The target is a nucleoside-binding protein from Oceanospirillales.

Target sequence: MAPRLSLTYVTNKQMSVGIIKDVLIASTWESGDGFNNYLYGLGVALAVPGFKYFNINLYQVDNDLWDDDEQVTLTWGLPFTVAGANFLFDGFLDYSTASDTNAREMNFTSQIKWDLGPLIGATAPFYVGMEYAYWNNKFGIDGVNERNPCLLVKWHF

Starting minibinder: SDNWIEILPDLNIDDPDGPGVFIIVFRDDDGNIGPNVIVIPDDDDVSDEEIARALARAQEHAAVLVRHAAEQDAAQQ

Folding the sequences together gives this model.
């Protein structure tokens, strides 16, 4: 087992300036087999019409095995309807800088999913759909890429 | 509380001869995302080495999903 501990602390300072809803301070610690990965960041939650949420985070990435670098992370959730059916388009984009030891990494992973809850009489969402990962230079390794479609079921209870 | 389970069958289009893989991620009652479970169905035509590579790849995928699910969960608070 490769135990993975992820601890994310997010606090916000309420601010309403144009499309900015909140300012967030985020800290994440990830620990695995023989390594620690610390992300420290500042983010904003944007009020984008139609989006349930849309966030931009900037991180300094400190890793005890590799050079430090910077990362931008986008996250979003966009509900929409087609002929009365409820759908959700959500996902993330990670984009990190290159260093002497790491190539520039990008991971764009998104999902499109249909909420079957209303059709089956559920009060909580029941999603079926697809996820697609578009990942360049996985873990900073030049030329190691992934184009990974998955089916998905996600149910809330 | 908002508990969920997410199951992702990998379509494996880059390695169609490789093993099948399912990634399962949970959010528990306390808001913790993980543990994750990786299922690789038994297949006599797939070597132990191919299984090990598929497991390592799936563990990497699951770890990224867990981190971003936690960030997305916090973004909606």
């Amino acid at each position: 087992m490769a135990p993975r501990l992820s601890l994310t602390y997010v606090t916000n300072k309420q601010m309403s300036v144009g499309i900015i809803k909140d300012v967030l301070i985020a800290s994440t610690w990830e620990s695995g087999d023989g390594f620690n990965n610390y992300l420290y960041g500042l983010g904003v939650a944007l009020a984008v019409p139609g989006f349930k949420y849309f966030n931009i985070n900037l991180y300094q990435v400190d890793n005890d095995l590799w050079d430090d670098d910077e990362q931008v992370t986008l996250t979003w959730g966009l509900p929409f309807t087609v002929a009365g059916a409820n759908f959700l388009f959500d996902g993330f984009l990670d984009y990190s800088t290159a260093s002497d030891t790491n190539a520039r990494e990008m991971n764009f992973t998104s999902q499109i999913k249909w909420d079957l809850g209303p059709l089956i009489g559920a009060t909580a969402p029941f999603y079926v759909g697809m996820e697609y990962a578009y990942w360049n230079n996985k873990f900073g390794i030049d030329g190691v890429n992934e184009r990974n479609p998955c089916l998905l079921v996600k149910w809330h209870f | 509380s908002d508990n969920w389970i997410e199951i992702l069958p990998d379509l494996n289009i880059d390695d169609p001869d490789g093993p099948g893989v399912f990634i399962i991620v949970f959010r528990d009652d306390d808001g913790n995302i993980g543990p994750n479970v990786i299922v690789i169905p038994d297949d006599d035509d797939v070597s132990d080495e191919e299984i090990a590579r598929a497991l390592a790849r799936a563990q990497e995928h699951a770890a990224v999903l867990v981190r971003h699910a936690a960030e997305q969960d916090a973004a909606q608070q």

All structures and effects of sequence changes here are inferred by computation, not measured.

Would Q76E, in the binder's helix, be an affinity-maturing substitution?

Prediction: No, affinity stays flat. A hydrogen bond to target K52 becomes a salt bridge, and contact with Y53 persists. Solvent exposure may weaken the new charge pair.

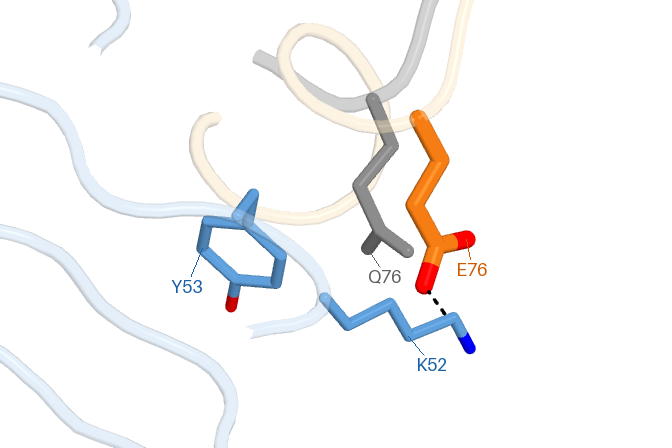
Q76E beside target K52 and Y53, with the old side chain gray, the new one orange and target residues blue. These views use one predicted model apiece and draw its polar contacts as dashes; only those that persist from model to model count as bonds in the text.

Do L8Y and D10L, in the binder's first strand, make it less effective at binding?

Prediction: Yes, less effective. Both positions still touch target C150, but position 8 loses E131, and binder L11 loses its backbone hydrogen bond to P149. Either substitution could be disturbing the strand pairing.

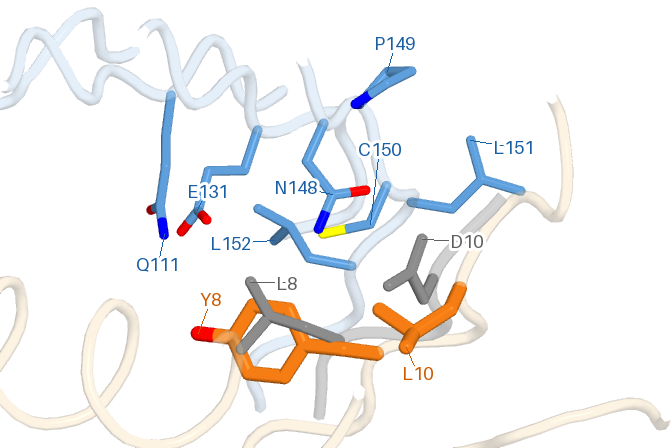
L8Y and D10L near target E131, P149, C150 and L152.

Compared with the best design so far, does the first-strand mutant N3V bind better?

Prediction: No, binding declines sharply. N3 lies against target F157 and hydrogen-bonds to its backbone. With valine, no reliable binding arrangement emerges, leaving the cause uncertain.

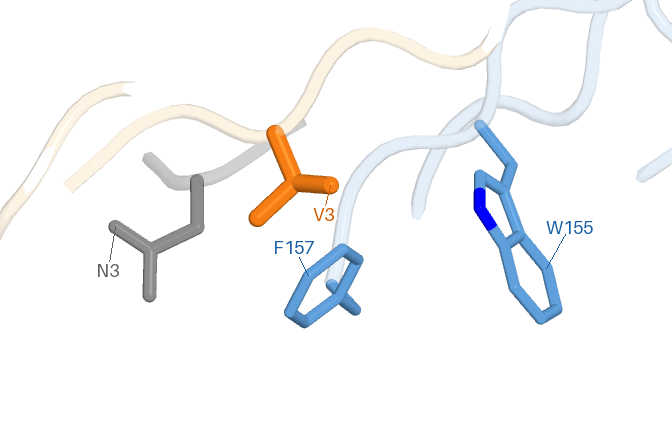
N3V overlaid on the earlier pose, near target W155 and F157.

Would N3I with the helix substitution R57S mature affinity?

Prediction: No, it erodes affinity severely, and the binder's placement becomes uncertain. Serine cannot reproduce R57's salt bridge to target E146. Isoleucine resembles the valine just tried, however, so position 3 alone might account for the decline.

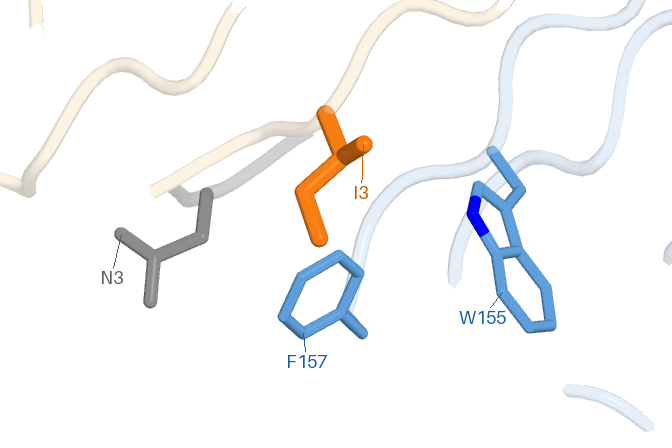
N3I overlaid on the earlier pose, near target W155 and F157.

Do E6H in the first strand and Q76M in the helix weaken binding?

Prediction: No, the mutant is about equally effective. Hydrogen bonds to target Q111 and K52 disappear, while packing against K154 and Y53 remains. Removing E6's negative charge near target E131 may offset the losses.

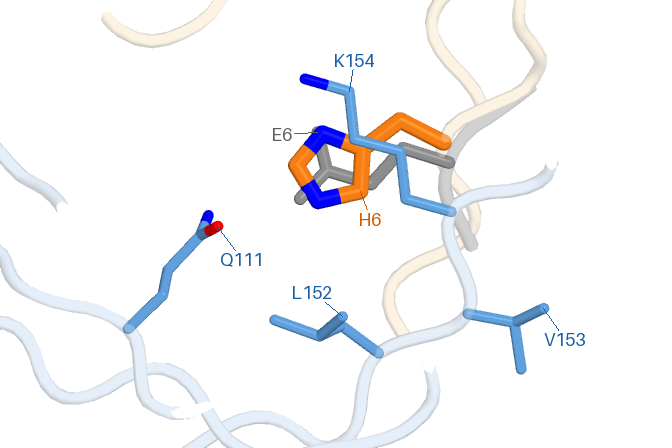
E6H near target Q111 and K154.

Does L8M improve binding over the best design so far?

Prediction: No, binding is on a par. Methionine, flexible and similarly hydrophobic, covers the same target residues as leucine: E131, C150 and L152.

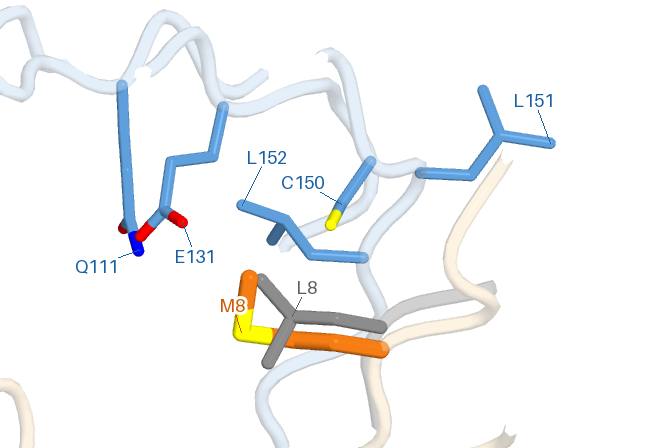
L8M near target E131, C150 and L152.

Would I7N, midway along the first strand, mature affinity?

Prediction: No, affinity drops steeply, with no dependable pose. I7 pairs with target V153 through its backbone. Asparagine favors strands less than isoleucine does and may undermine that pairing.

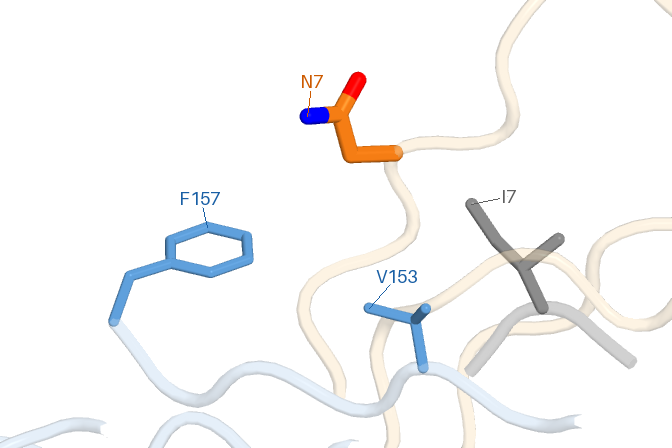
I7N overlaid on the earlier pose, near target V153 and F157.

Does I7Q with the helix substitution E60I make the binder less effective?

Prediction: Yes, much less effective. Q7 still pairs with target V153, but the binder shifts and loses backbone bonds to L151 and P149. I60 trades a salt bridge with target K138 for contact with R4. Either substitution could matter, though both polar replacements of I7 now accompany large declines.

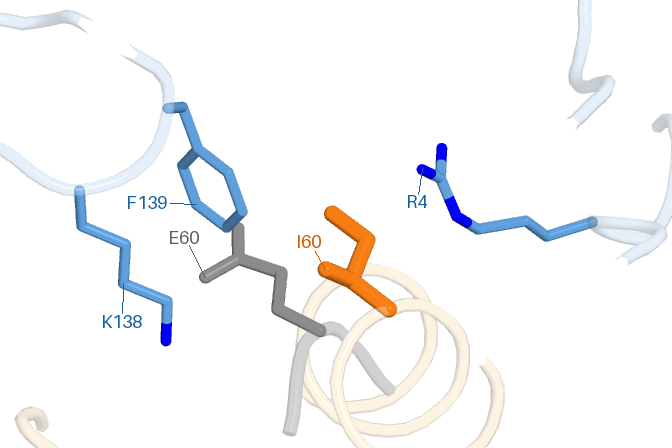
E60I near target R4, K138 and F139.

Does the E6P mutant bind better than the best design so far?

Prediction: No, binding declines greatly, and no trustworthy complex forms. The histidine mutant tolerates losing E6's hydrogen bond to target Q111, so the likelier cause is proline, which lacks a backbone NH and can distort a strand.

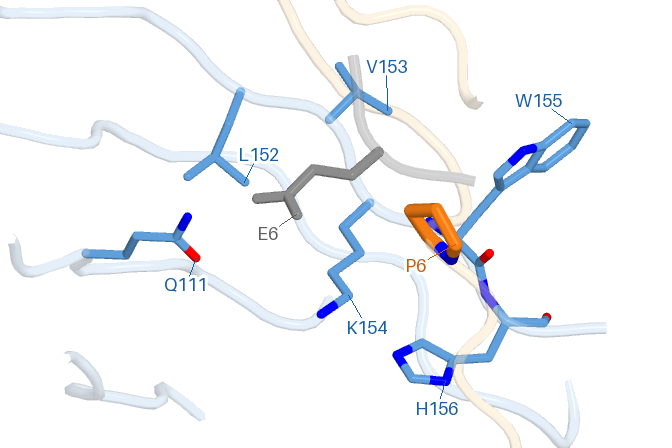
E6P overlaid on the earlier pose, near target Q111 and K154.

Would N3S count as affinity-maturing?

Prediction: No, affinity barely moves. Serine preserves both the backbone bond and the packing with target F157. Set beside valine and isoleucine, this suggests that position 3 prefers a small polar side chain.

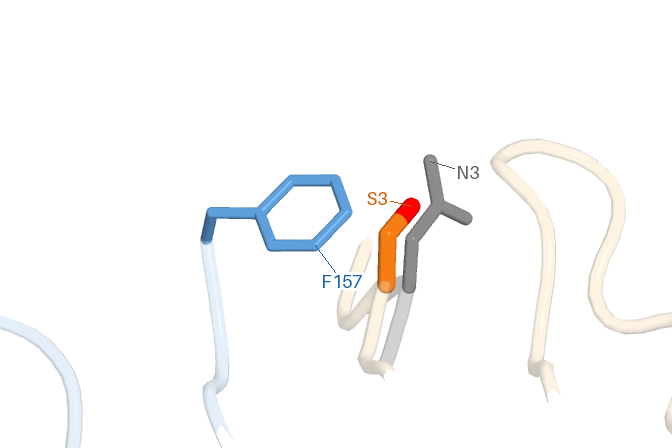
N3S beside target F157.

Does W4Q, in the first strand, reduce the binder's effectiveness?

Prediction: Yes, drastically, leaving no credible pose. W4 rests on target K154 and H156, and glutamine probably cannot replace its broad aromatic surface.

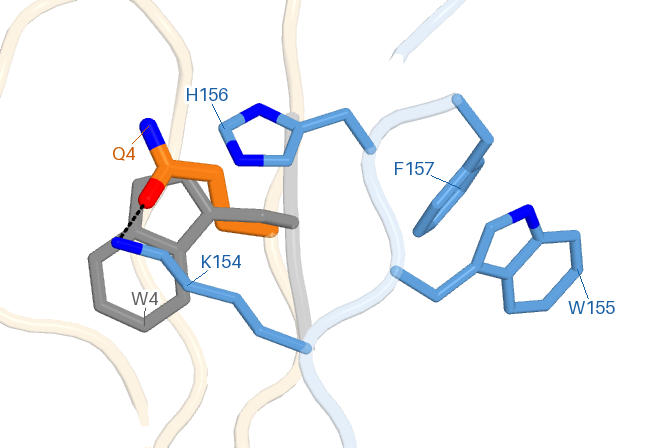
W4Q near target K154 and H156.

Does W4V with the loop substitution D14G improve on the best design so far?

Prediction: No, binding falls heavily, again without a convincing pose. Binder D14 only grazes target R147, so losing the tryptophan is the likelier cause, although glycine could also loosen the loop.

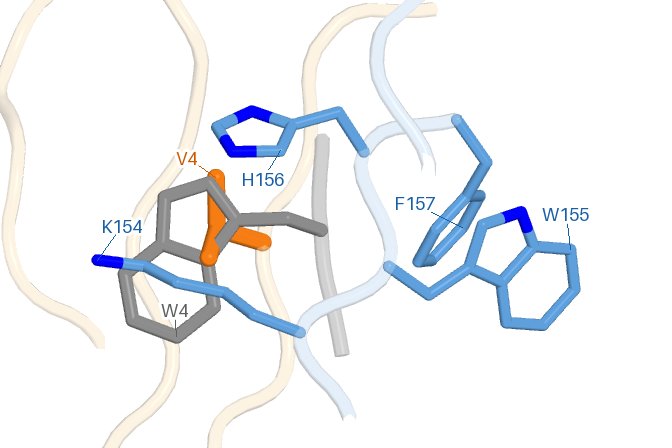
W4V near target K154 and H156.

Would the helix substitutions Q59E and V64S mature affinity?

Prediction: Yes, they mature affinity, and both are carried forward. V64 packs against target F92 and W135; serine keeps W135 and adds a hydrogen bond to N107, while binder L65 takes up F92. Position 59 has no stable target contact before or after. The new bond is a plausible explanation, but neither substitution is tested alone.

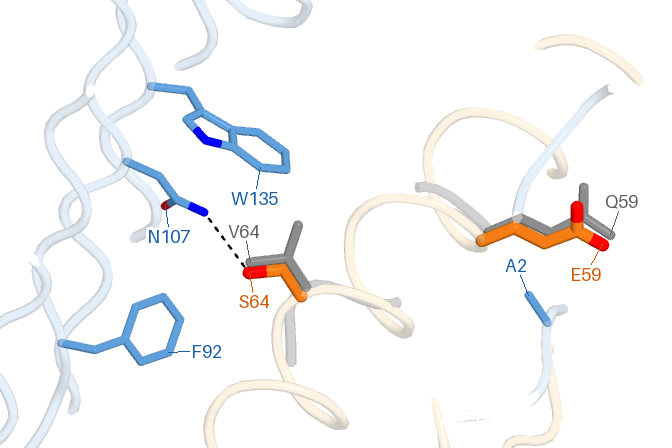
V64S and Q59E, with target F92, N107 and W135.

Does D10Q, at the end of the first strand, make this design less effective?

Prediction: No, more effective, and Q10 is kept. Glutamine retains contact with target C150 and gains a hydrogen bond to N148. Its longer, neutral side chain seems to reach a partner that aspartate misses.

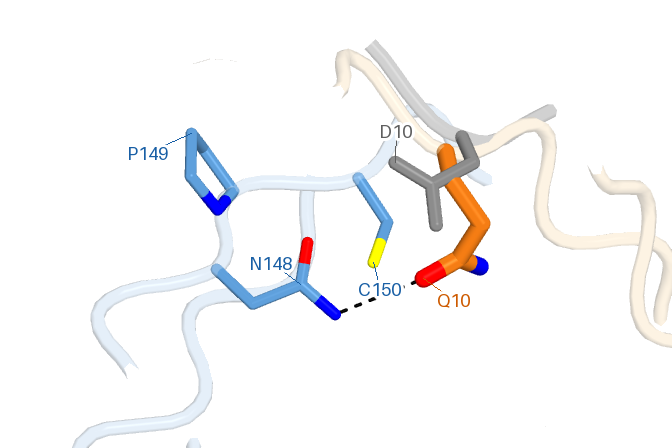
D10Q near target N148, P149 and C150.

Compared with the best design so far, do P9F in the first strand and P35G in the third improve binding?

Prediction: Yes, binding improves, and both are retained. F9 keeps the backbone bond to target L151 but loses proline's packing there, and position 35 makes no lasting target contact. Binder Q10 now packs against target N148, and R57 bonds to N145's backbone. Removing either proline may let the strands settle better, but the contacts do not establish the cause.

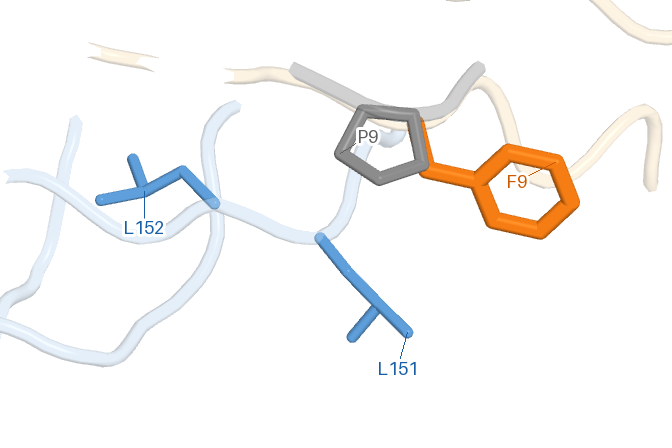
P9F near target L151 and L152.

Would H61Y, in the helix, be affinity-maturing?

Prediction: No, affinity stays level, so H61 remains. Tyrosine keeps the hydrogen bond to target E131 and contact with W135, and adds A133, but its hydrogen bond to N148 gives way to packing. Binder R57 also loses several contacts, so gains and losses may cancel.

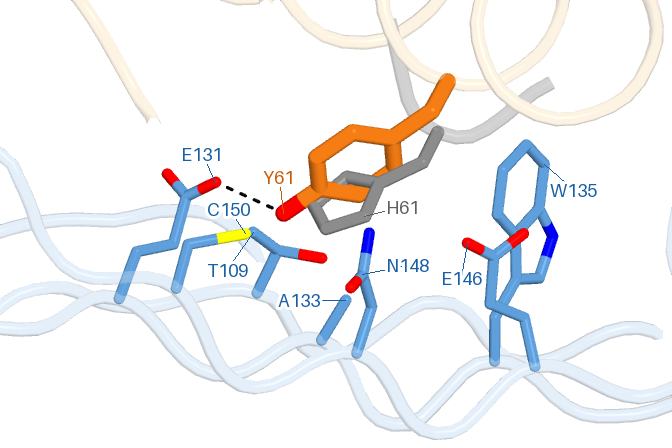
H61Y near target E131, A133, W135 and N148.

Do the helix substitutions R57Y and A75F weaken binding?

Prediction: No, the mutant is about as effective, and neither is kept. Y57 gives up the salt bridge to target E146 and the bond to N145, while packing on K138, F139 and V144. F75 reaches target V10, N55 and N57, where alanine makes only glancing contact with V10 and L24. Added packing may compensate for the lost polar bonds.

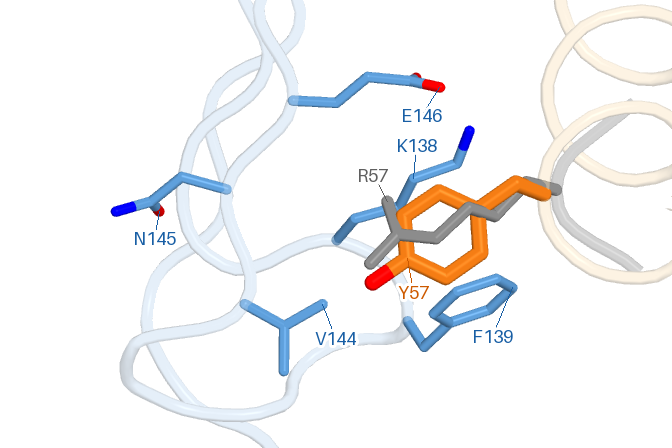
R57Y near target K138, F139, V144 and E146.

Do I5M and F9Q, both in the first strand, improve binding over the best design so far?

Prediction: No, binding declines dramatically. The binder moves, and the two positions lose their backbone bonds to target W155 and L151, along with I5's packing on W155 and F157. Both replacements may support the strand less well, but their effects cannot be separated.

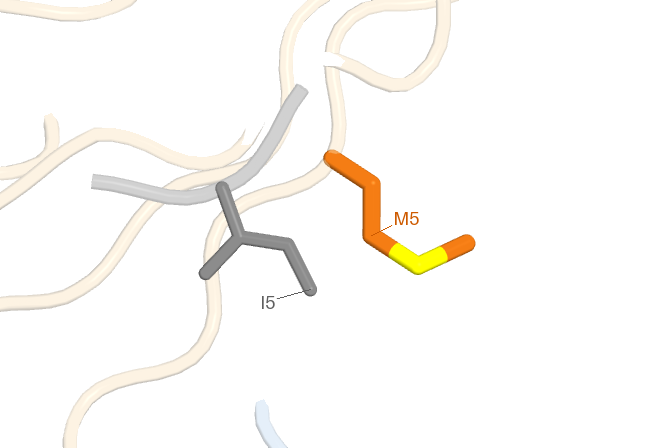
I5M with the old binder overlaid on the new pose, and no target residue close enough to draw.

The best design overall carries P9F, D10Q, P35G, Q59E and V64S, and is predicted to bind far better than the starting design.

Final sequence: SDNWIEILFQLNIDDPDGPGVFIIVFRDDDGNIGGNVIVIPDDDDVSDEEIARALARAEEHAASLVRHAAEQDAAQQ

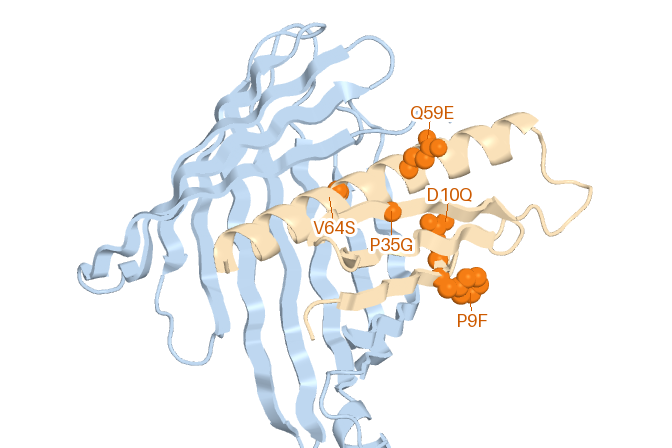
The whole final complex, with the target pale blue, the binder pale orange and side chains that differ from the start as orange spheres.

Above all, the predictions favor an intact strand pairing, with binder positions 3, 5, 7, 9 and 11 bonded to the backbones of target F157, W155, V153, L151 and P149. They favor a small polar residue at 3, tryptophan at 4, isoleucine at 5 and 7, leucine or methionine at 8, and glutamine at 10 to reach target N148. Phenylalanine at 9 is supported only together with glycine at 35.

Along the binder's helix, the favored design offers target E131 a hydrogen bond from histidine at 61, where tyrosine does about as well. Serine at 64, tested only with glutamate at 59, bonds to target N107, while binder R67 and H68 engage target D94. Positions 57 and 76 appear more tolerant, and extra aromatic bulk on the helix brings no clear predicted gain.

The predictions argue against branched hydrophobic residues at binder position 3, losing the tryptophan at 4, proline at 6 and polar amides at 7.